Mutating a minibinder against dihydrofolate reductase

The starting design is a minibinder that lays its strands and loops against dihydrofolate reductase from the Parcubacteria group. Every pose and binding outcome below comes from computation, and none from measurement.

Target sequence: MLKGKIVKISYASPVCTQDGKSVIGKNGDMPWRGKVPSDMKRFVELTVGHSVVMGRKTWDSIPFKFRPLPNRQNIVLTRNPQFTIENSGVIVAHSLEEAVQQAKSETVWIIGGAEIYALALPVTDFLHTTILYEKFEGDAFFPKYNLSDWMNIYFKRFKAGEAGAEKDTINSGYLIFKRK

Starting binder: MSKKIKVQNLIVDLKKKEVKGKNAELLHFEVNDGVGLVQVNFEGQPLAFHVVEKDDKVMVILIPGMKIDKNIRIKAEKVGDKKYKVRITKEVN

Modelled complex:
Amino acid sequence: MLKGKIVKISYASPVCTQDGKSVIGKNGDMPWRGKVPSDMKRFVELTVGHSVVMGRKTWDSIPFKFRPLPNRQNIVLTRNPQFTIENSGVIVAHSLEEAVQQAKSETVWIIGGAEIYALALPVTDFLHTTILYEKFEGDAFFPKYNLSDWMNIYFKRFKAGEAGAEKDTINSGYLIFKRK
Amino acid sequence: MSKKIKVQNLIVDLKKKEVKGKNAELLHFEVNDGVGLVQVNFEGQPLAFHVVEKDDKVMVILIPGMKIDKNIRIKAEKVGDKKYKVRITKEVN
């Protein structure tokens, strides 16, 4: 918990090697884009009505049509003091503490990328993890963490083409970890 | 001989929703739609992984981002209907 707010991370990662490298992106995008609509739907359902914090690369990766993410307070975190966004509804913050302080909701969602996840993980209260049951190569990775700090409180599998994943083309699992 | 190998064998039964192993320190086990989530304490390190069957092969899928000692290996084989033997090893010097 930071600044009296509940901090949650949402991310998706494919099966990973034993060395713990957990792909979250490649060339500024998700290699599994379009393959797991159920995960995107869940992301929207989880985050609507809350503040979301993202890095500039993640902000730039959102198609212009959907940027800022609707029905959510968008907060862009960058170390560049010269960076501005010409949208009065979007907050630009220069530290995680500032970003969380300016959040209007009690729950603040950290939605990427890799640098922002690494910065937020030490103060994150919940991890919402989607595991994609396929391999994908990438160049951006989720930070390593000690499982001893976390308790699994939810797990559900989604089979492609079945209830809850009717339009998915790959299988996935969804987990929630709570900080002990 | 400087190598020592620590071993934990587990029997994961998705139908009975149970995990058995000699001296196993089971932290959590849950089954959802043919996937088992197994959490154990092994040689002082908590481990979490999924056990799932795909195309008649058993997969062990690590939780993304979890730190794991590079000397630990987790392997599984099918030993019955929705029943799997999971072998966790650690090479210790």
């Amino acid at each position: 918990m930071l600044k009296g707010k509940i901090v949650k991370i949402s991310y998706a990662s494919p099966v990973c090697t034993q060395d713990g490298k957990s792909v979250i992106g490649k060339n500024g995008d998700m290699p599994w884009r379009g393959k797991v609509p159920s995960d995107m739907k869940r992301f929207v359902e989880l985050t609507v009505g809350h503040s979301v914090v993202m890095g500039r690369k993640t902000w730039d990766s959102i198609p212009f049509k959907f940027r800022p993410l609707p029905n959510r307070q968008n907060i862009v975190l960058t170390r560049n003091p010269q960076f501005t966004i010409e949208n009065s509804g979007v907050i630009v913050a220069h530290s995680l503490e500032e970003a969380v302080q300016q959040a209007k909701s009690e729950t603040v969602w950290i939605i990427g990328g890799a640098e922002i996840y690494a910065l937020a993980l030490p103060v994150t209260d919940f991890l919402h993890t989607t595991i994609l049951y396929e391999k994908f190569e990438g160049d951006a990775f989720f930070p390593k963490y000690n499982l001893s700090d976390w308790m699994n409180i939810y797990f559900k599998r989604f089979k492609a083409g079945e209830a809850g994943a009717e339009k998915d083309t790959i299988n996935s699992g969804y987990l929630i970890f709570k900080r002990k | 001989m400087s190598k020592k190998i620590k071993v934990q064998n587990l029997i994961v039964d998705l139908k009975k929703k149970e995990v058995k192993g000699k001296n196993a320190e089971l932290l959590h086990f849950e089954v959802n739609d043919g996937v088992g989530l197994v959490q154990v304490n092994f040689e002082g390190q908590p481990l979490a992984f999924h056990v799932v069957e795909k195309d008649d092969k058993v997969m062990v899928i690590l939780i993304p981002g979890m730190k794991i000692d590079k000397n630990i290996r987790i392997k599984a084989e099918k030993v019955g209907d929705k029943k799997y033997k999971v072998r966790i090893t650690k090479e210790v010097n």

The binder's loop from Pro64 to Lys67 makes backbone hydrogen bonds with target Tyr11, Ser22 and Tyr145. Binder strands cover target Tyr133, Phe155 and Arg157 and reach the loop around target Gln18. Mutations are always in the binder, and each trial is compared with the parent, the best design so far.

Trial 1 is V35I/L47R. Binder Val35 packs on target Phe155 and Arg157, while binder Leu47 grazes target Leu147. In what direction, if any, is predicted binding moved?

Result: Sharply downward. The binder has no reliable pose. A charge beside the target's leucine may be unwelcome, but the mutations cannot be judged separately.

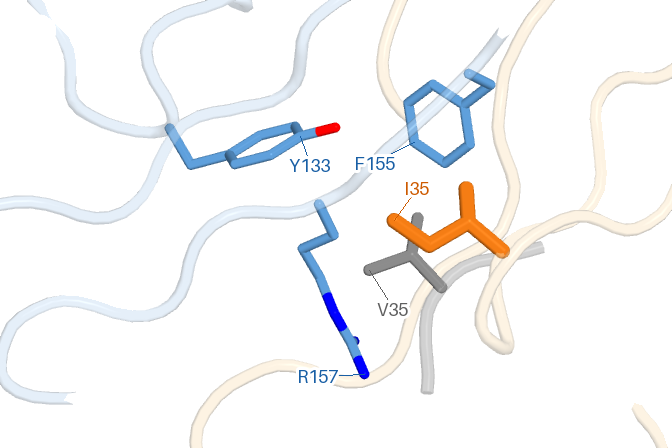
V35I with target Tyr133, Phe155 and Arg157, showing the old side chain in gray, the new in orange and target residues in blue. Here and below, any dashes link polar atoms that lie close in one sampled model; the discussion ignores those that don't recur across predictions.

Trial 2 is M66R. Binder Met66, in the loop, rests on target Leu147. Does the mutation strengthen predicted binding?

Result: No, it gets much weaker. No dependable pose emerges. Arginine probably brings a charge to a spot better suited to a nonpolar side chain.

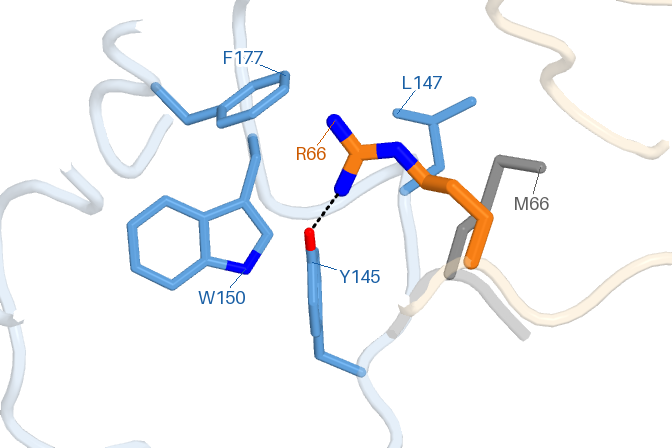
M66R with target Tyr145, Leu147, Trp150 and Phe177.

Trial 3 is K67R/I68L. Binder Lys67 bonds backbone to backbone with target Tyr145, and binder Ile68 packs on target Gln18. What is the expected affinity change?

Result: A large decrease. The pose becomes uncertain. Both swaps are chemically mild, and the contacts do not explain the loss.

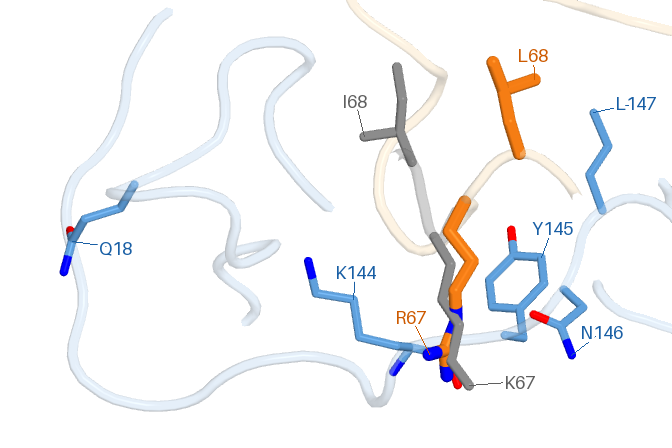
K67R/I68L with target Gln18, Lys144 and Tyr145.

Trial 4 is I68D, replacing the binder isoleucine that lies against target Gln18. Is the target predicted to be bound less tightly?

Result: Yes, far less tightly. The binder cannot be placed with confidence. Aspartate offers little packing surface and may be repelled by nearby target Asp19.

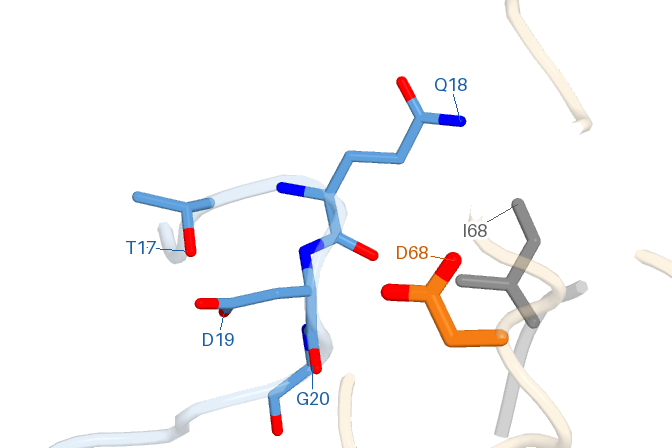
I68D laid onto the parent's pose, with target Thr17, Gln18 and Asp19.

Trial 5 is L47M. Binder Leu47 only brushes target Leu147. For deciding what to keep, is this variant predicted to bind worse than the parent?

Result: Yes, much worse. There is no trustworthy pose, which so light a contact does not explain. Leucine may support the binder's own fold, and its loss could also account for trial 1.

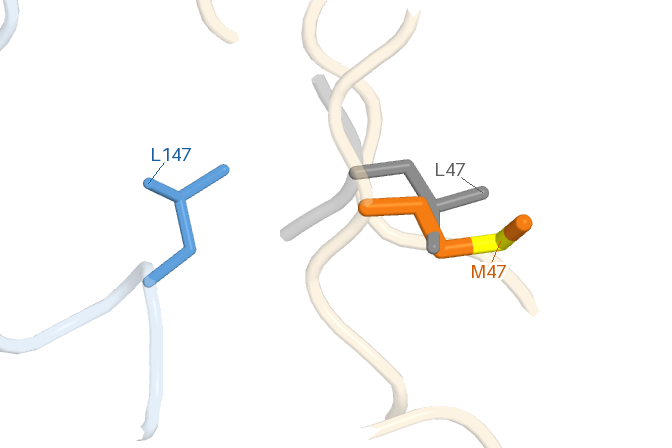
L47M with target Leu147.

Trial 6 is V35F/P46T. Binder Val35 touches target Phe155 and Arg157, and binder Pro46 sits on target Ser148. Which way, if either, does predicted binding move?

Result: Strongly upward, and this variant becomes the parent. Phe35 keeps valine's partners and reaches target Tyr133, while Thr46 adds packing on target Leu147. Binder Asp33 stops packing on target Lys159. An aromatic ring plausibly suits this aromatic patch, though either mutation could supply the gain.

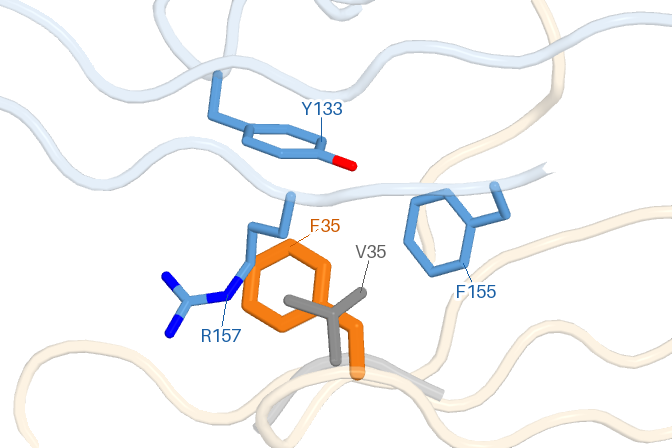
V35F with target Tyr133, Phe155 and Arg157.

Trial 7 is L62M/R73S. Binder Leu62 packs on target Gln18, and in this parent binder Arg73 forms a salt bridge with target Asp19. Does the pair strengthen modelled binding?

Result: No, it gets weaker. Met62 still meets Gln18, but Ser73 merely skims it, and binder Leu37 loses target Leu175. The missing salt bridge is a likely cause, although it is not tested alone.

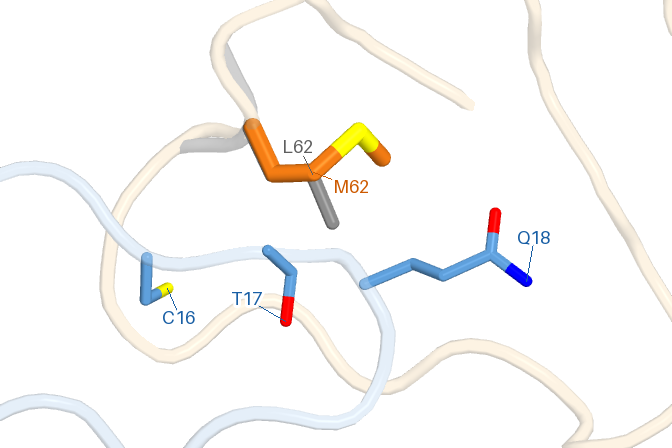
L62M with target Cys16, Thr17 and Gln18.

Trial 8 is I63D/I74H. Binder Ile63 packs on target Phe177, and the backbone of binder Ile74 hydrogen-bonds to target Gln18. What affinity change is expected?

Result: A steep decrease. No credible pose remains. Burying aspartate against a hydrophobic surface is probably costly, and His74 may contribute too.

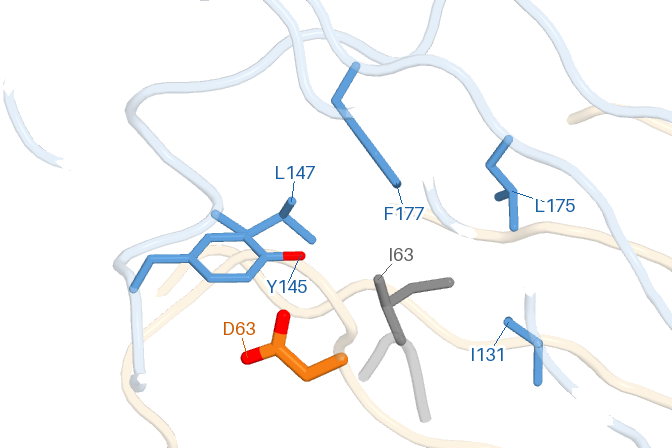
I63D laid onto the parent's pose, with target Ile131, Leu175 and Phe177.

Trial 9 is H28F/L62V. Binder His28 hardly reaches target Asn152, and binder Leu62 lies on target Gln18. Will the target be bound less tightly in the prediction?

Result: No, more tightly, and both mutations are carried forward. Phe28 packs on target Asn152 and Phe155. Val62 keeps Gln18 and adds packing and a backbone hydrogen bond with target Cys16. Binder Thr46 gains hydrogen bonds to target Ser148, while binder Asp33 loses its backbone bond to target Arg157. The ring may extend the aromatic packing and the shorter valine may let the backbones approach, but their shares are unknown.

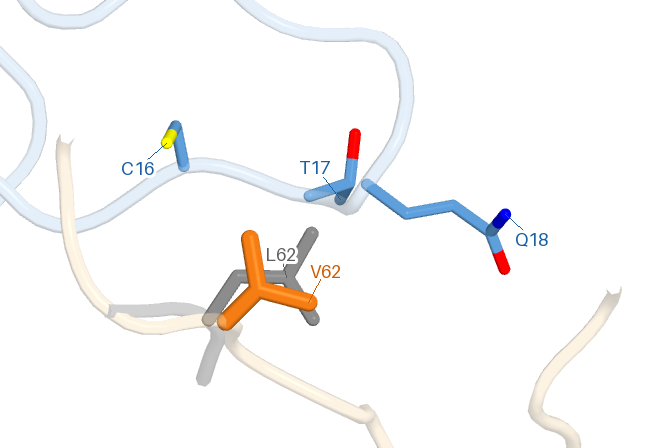
L62V with target Cys16, Thr17 and Gln18.

Trial 10 is Q39S. Binder Gln39 lightly touches target Leu147, Trp150 and Asn152. Should we expect this variant to bind worse than the parent?

Result: No, about the same, so the parent stays. Ser39 makes no lasting contact with the target, suggesting that glutamine's glancing contacts add little.

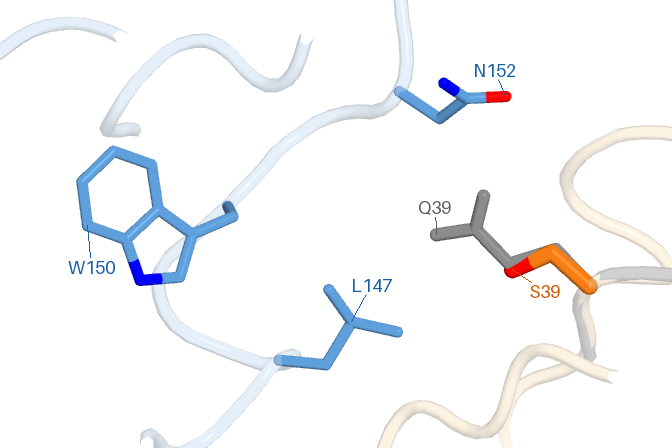
Q39S with target Leu147, Trp150 and Asn152.

Trial 11 is F35W/V60L. Binder Phe35 packs here on target Tyr133 and Arg157, and binder Val60 grazes target Thr17. In what direction, if any, does computed binding go?

Result: Far downward. Trp35 keeps the same partners, Leu60 has no persistent target contact, and binder Phe28 comes off target Phe155. Tryptophan may crowd the neighboring ring, or leucine may disturb the binder's strand.

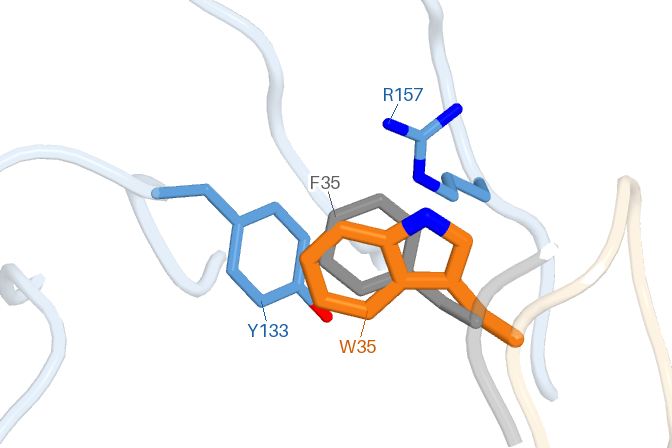
F35W with target Tyr133 and Arg157.

Trial 12 is E30D. Binder Glu30 packs on target Phe155. Does this mutation strengthen predicted binding?

Result: Yes, and the variant is the new parent. Asp30 forms salt bridges with target Arg157 and Lys159, and binder Asp33 also pairs with Lys159. Binder Phe28 trades target Asn152 for Arg157, binder Leu27 picks up Asn152, and binder Asn32 loses packing. The charge is unchanged, so the shorter side chain seems to place it better, toward basic residues and away from an aromatic ring.

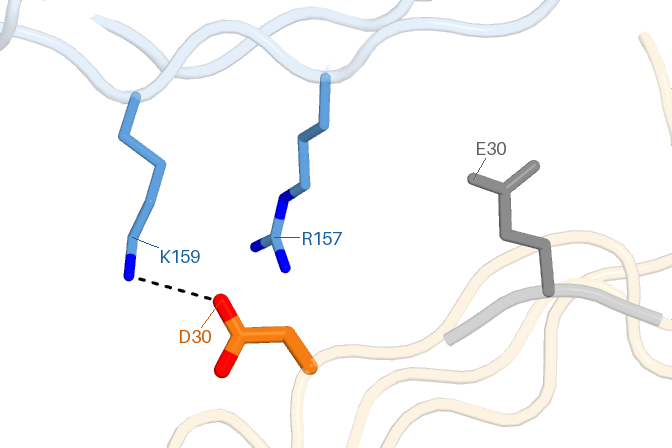
E30D with target Arg157 and Lys159, the old binder laid onto the new pose.

Trial 13 is D33S. Binder Asp33 packs on target Arg157 and forms salt bridges with it and target Lys159. What is the expected change in affinity?

Result: A decrease. Ser33 manages only a hydrogen bond to Arg157. Binder Asp30 also loses Lys159, and binder Phe28 loses Arg157. A neutral hydroxyl appears to be a poor substitute for negative charge here.

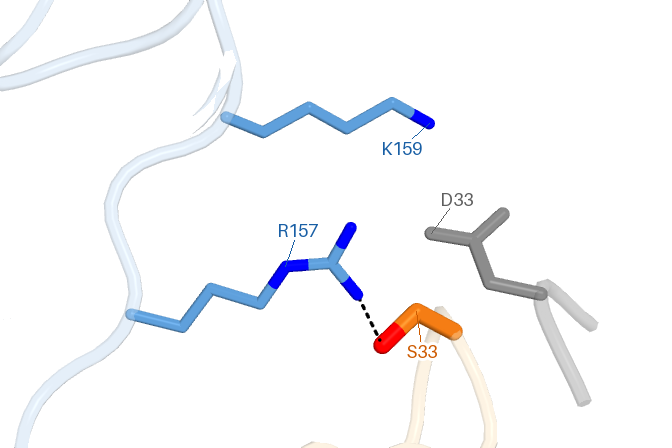
D33S with target Arg157 and Lys159.

Trial 14 is F35V/T46D. Binder Phe35 covers target Tyr133, Phe155 and Arg157. Binder Thr46 packs on target Leu147 and Ser148, with a backbone hydrogen bond to the latter. Is the target expected to be held less tightly?

Result: Yes, much less tightly. Asp46 keeps threonine's contacts and adds a salt bridge with target Lys180, but Val35 retains only Arg157. Binder Leu27, Phe28 and Asp30 also lose contacts. This points to the missing ring, though a cost from Asp46 cannot be excluded.

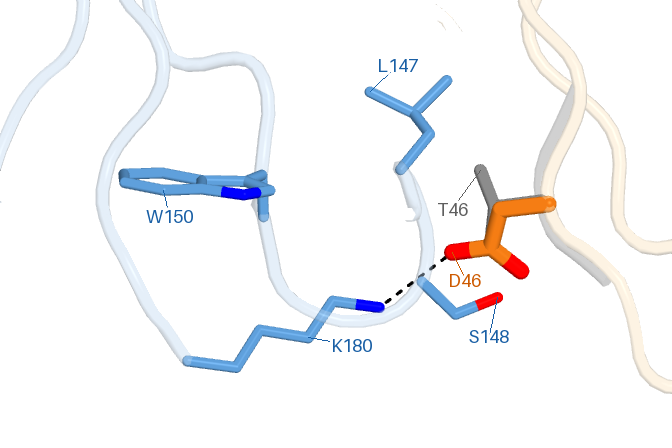
T46D with target Leu147, Ser148 and Lys180.

Trial 15 is F35E/R73K. Binder Phe35 lies on target Tyr133, Phe155 and Arg157, while binder Arg73 packs on target Gln18 and pairs with target Asp19. Is this variant predicted to bind worse than the parent?

Result: Yes, worse. Glu35 keeps only Tyr133 and adds a hydrogen bond to target Asn171. Lys73 is still positive but scarcely reaches arginine's partners. Lost aromatic packing and the lost salt bridge could both matter.

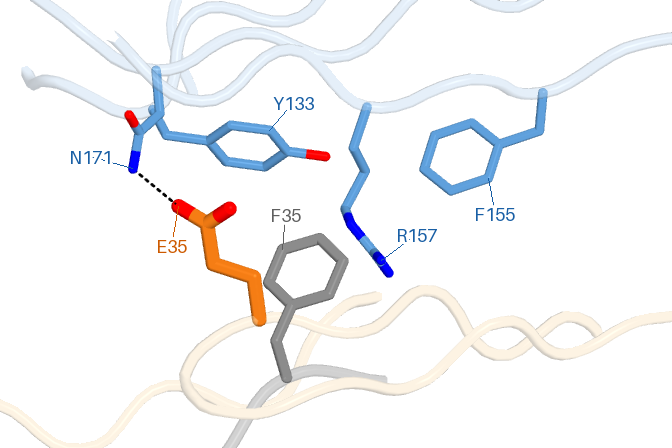
F35E with target Tyr133, Phe155, Arg157 and Asn171.

Trial 16 is G65I/I74H. The backbone of binder Gly65 hydrogen-bonds to target Ser22 and Tyr145, and that of binder Ile74 to target Gln18. Which way, if at all, is binding predicted to move?

Result: Steeply downward. The pose shifts and those bonds disappear. Ile65 just brushes target Thr17, Ser22 and Ile131, and His74 holds no stable contact. The loop probably needs glycine's small size or backbone freedom, although I74H appears in another large loss and may share the blame.

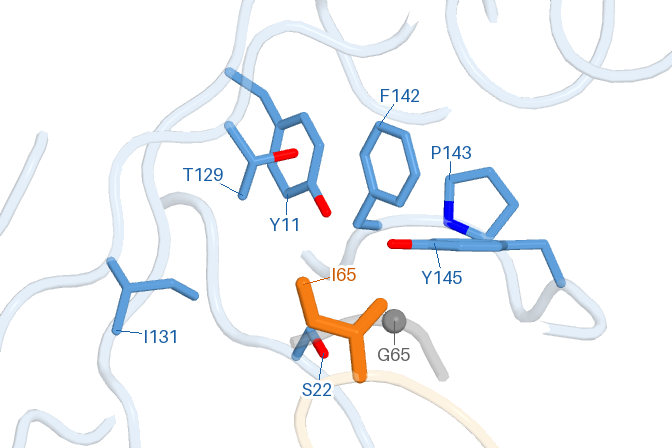
G65I with target Ser22, Ile131 and Tyr145.

The best design overall is that of trial 12, carrying H28F/E30D/V35F/P46T/L62V. It has a confidently modelled interface and is predicted to bind far better than the start.

Final binder: MSKKIKVQNLIVDLKKKEVKGKNAELLFFDVNDGFGLVQVNFEGQTLAFHVVEKDDKVMVIVIPGMKIDKNIRIKAEKVGDKKYKVRITKEVN

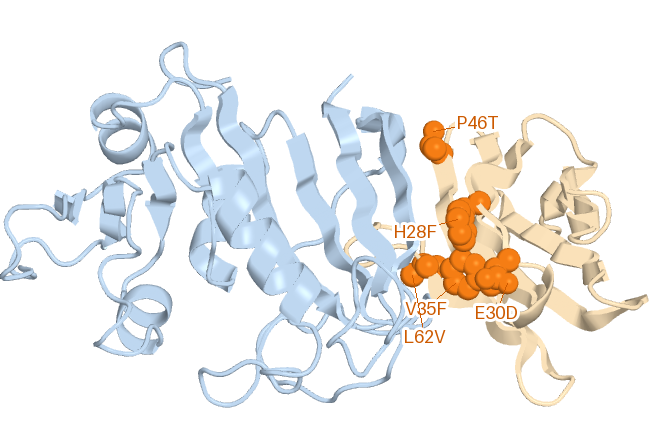
The final complex, with the target pale blue, the binder pale orange and side chains that differ from the start as orange spheres.

The predictions favor phenylalanines at binder positions 28 and 35, over the patch formed by target Tyr133, Phe155 and Arg157, with aspartates at 30 and 33 facing target Arg157 and Lys159. They favor binder Thr46 against target Leu147 and Ser148, Val62 beside target Cys16, and Arg73 opposite target Asp19. Of these preferences, only the aspartates are tested singly.

The predictions also favor keeping the binder loop from 63 to 68 intact, with glycine at 65, its backbone bonds to target Tyr11, Ser22 and Tyr145, and nonpolar side chains at 63, 66 and 68. They argue against adding charge at those nonpolar sites, removing it at 33, or replacing binder Leu47, despite its faint contact with the target.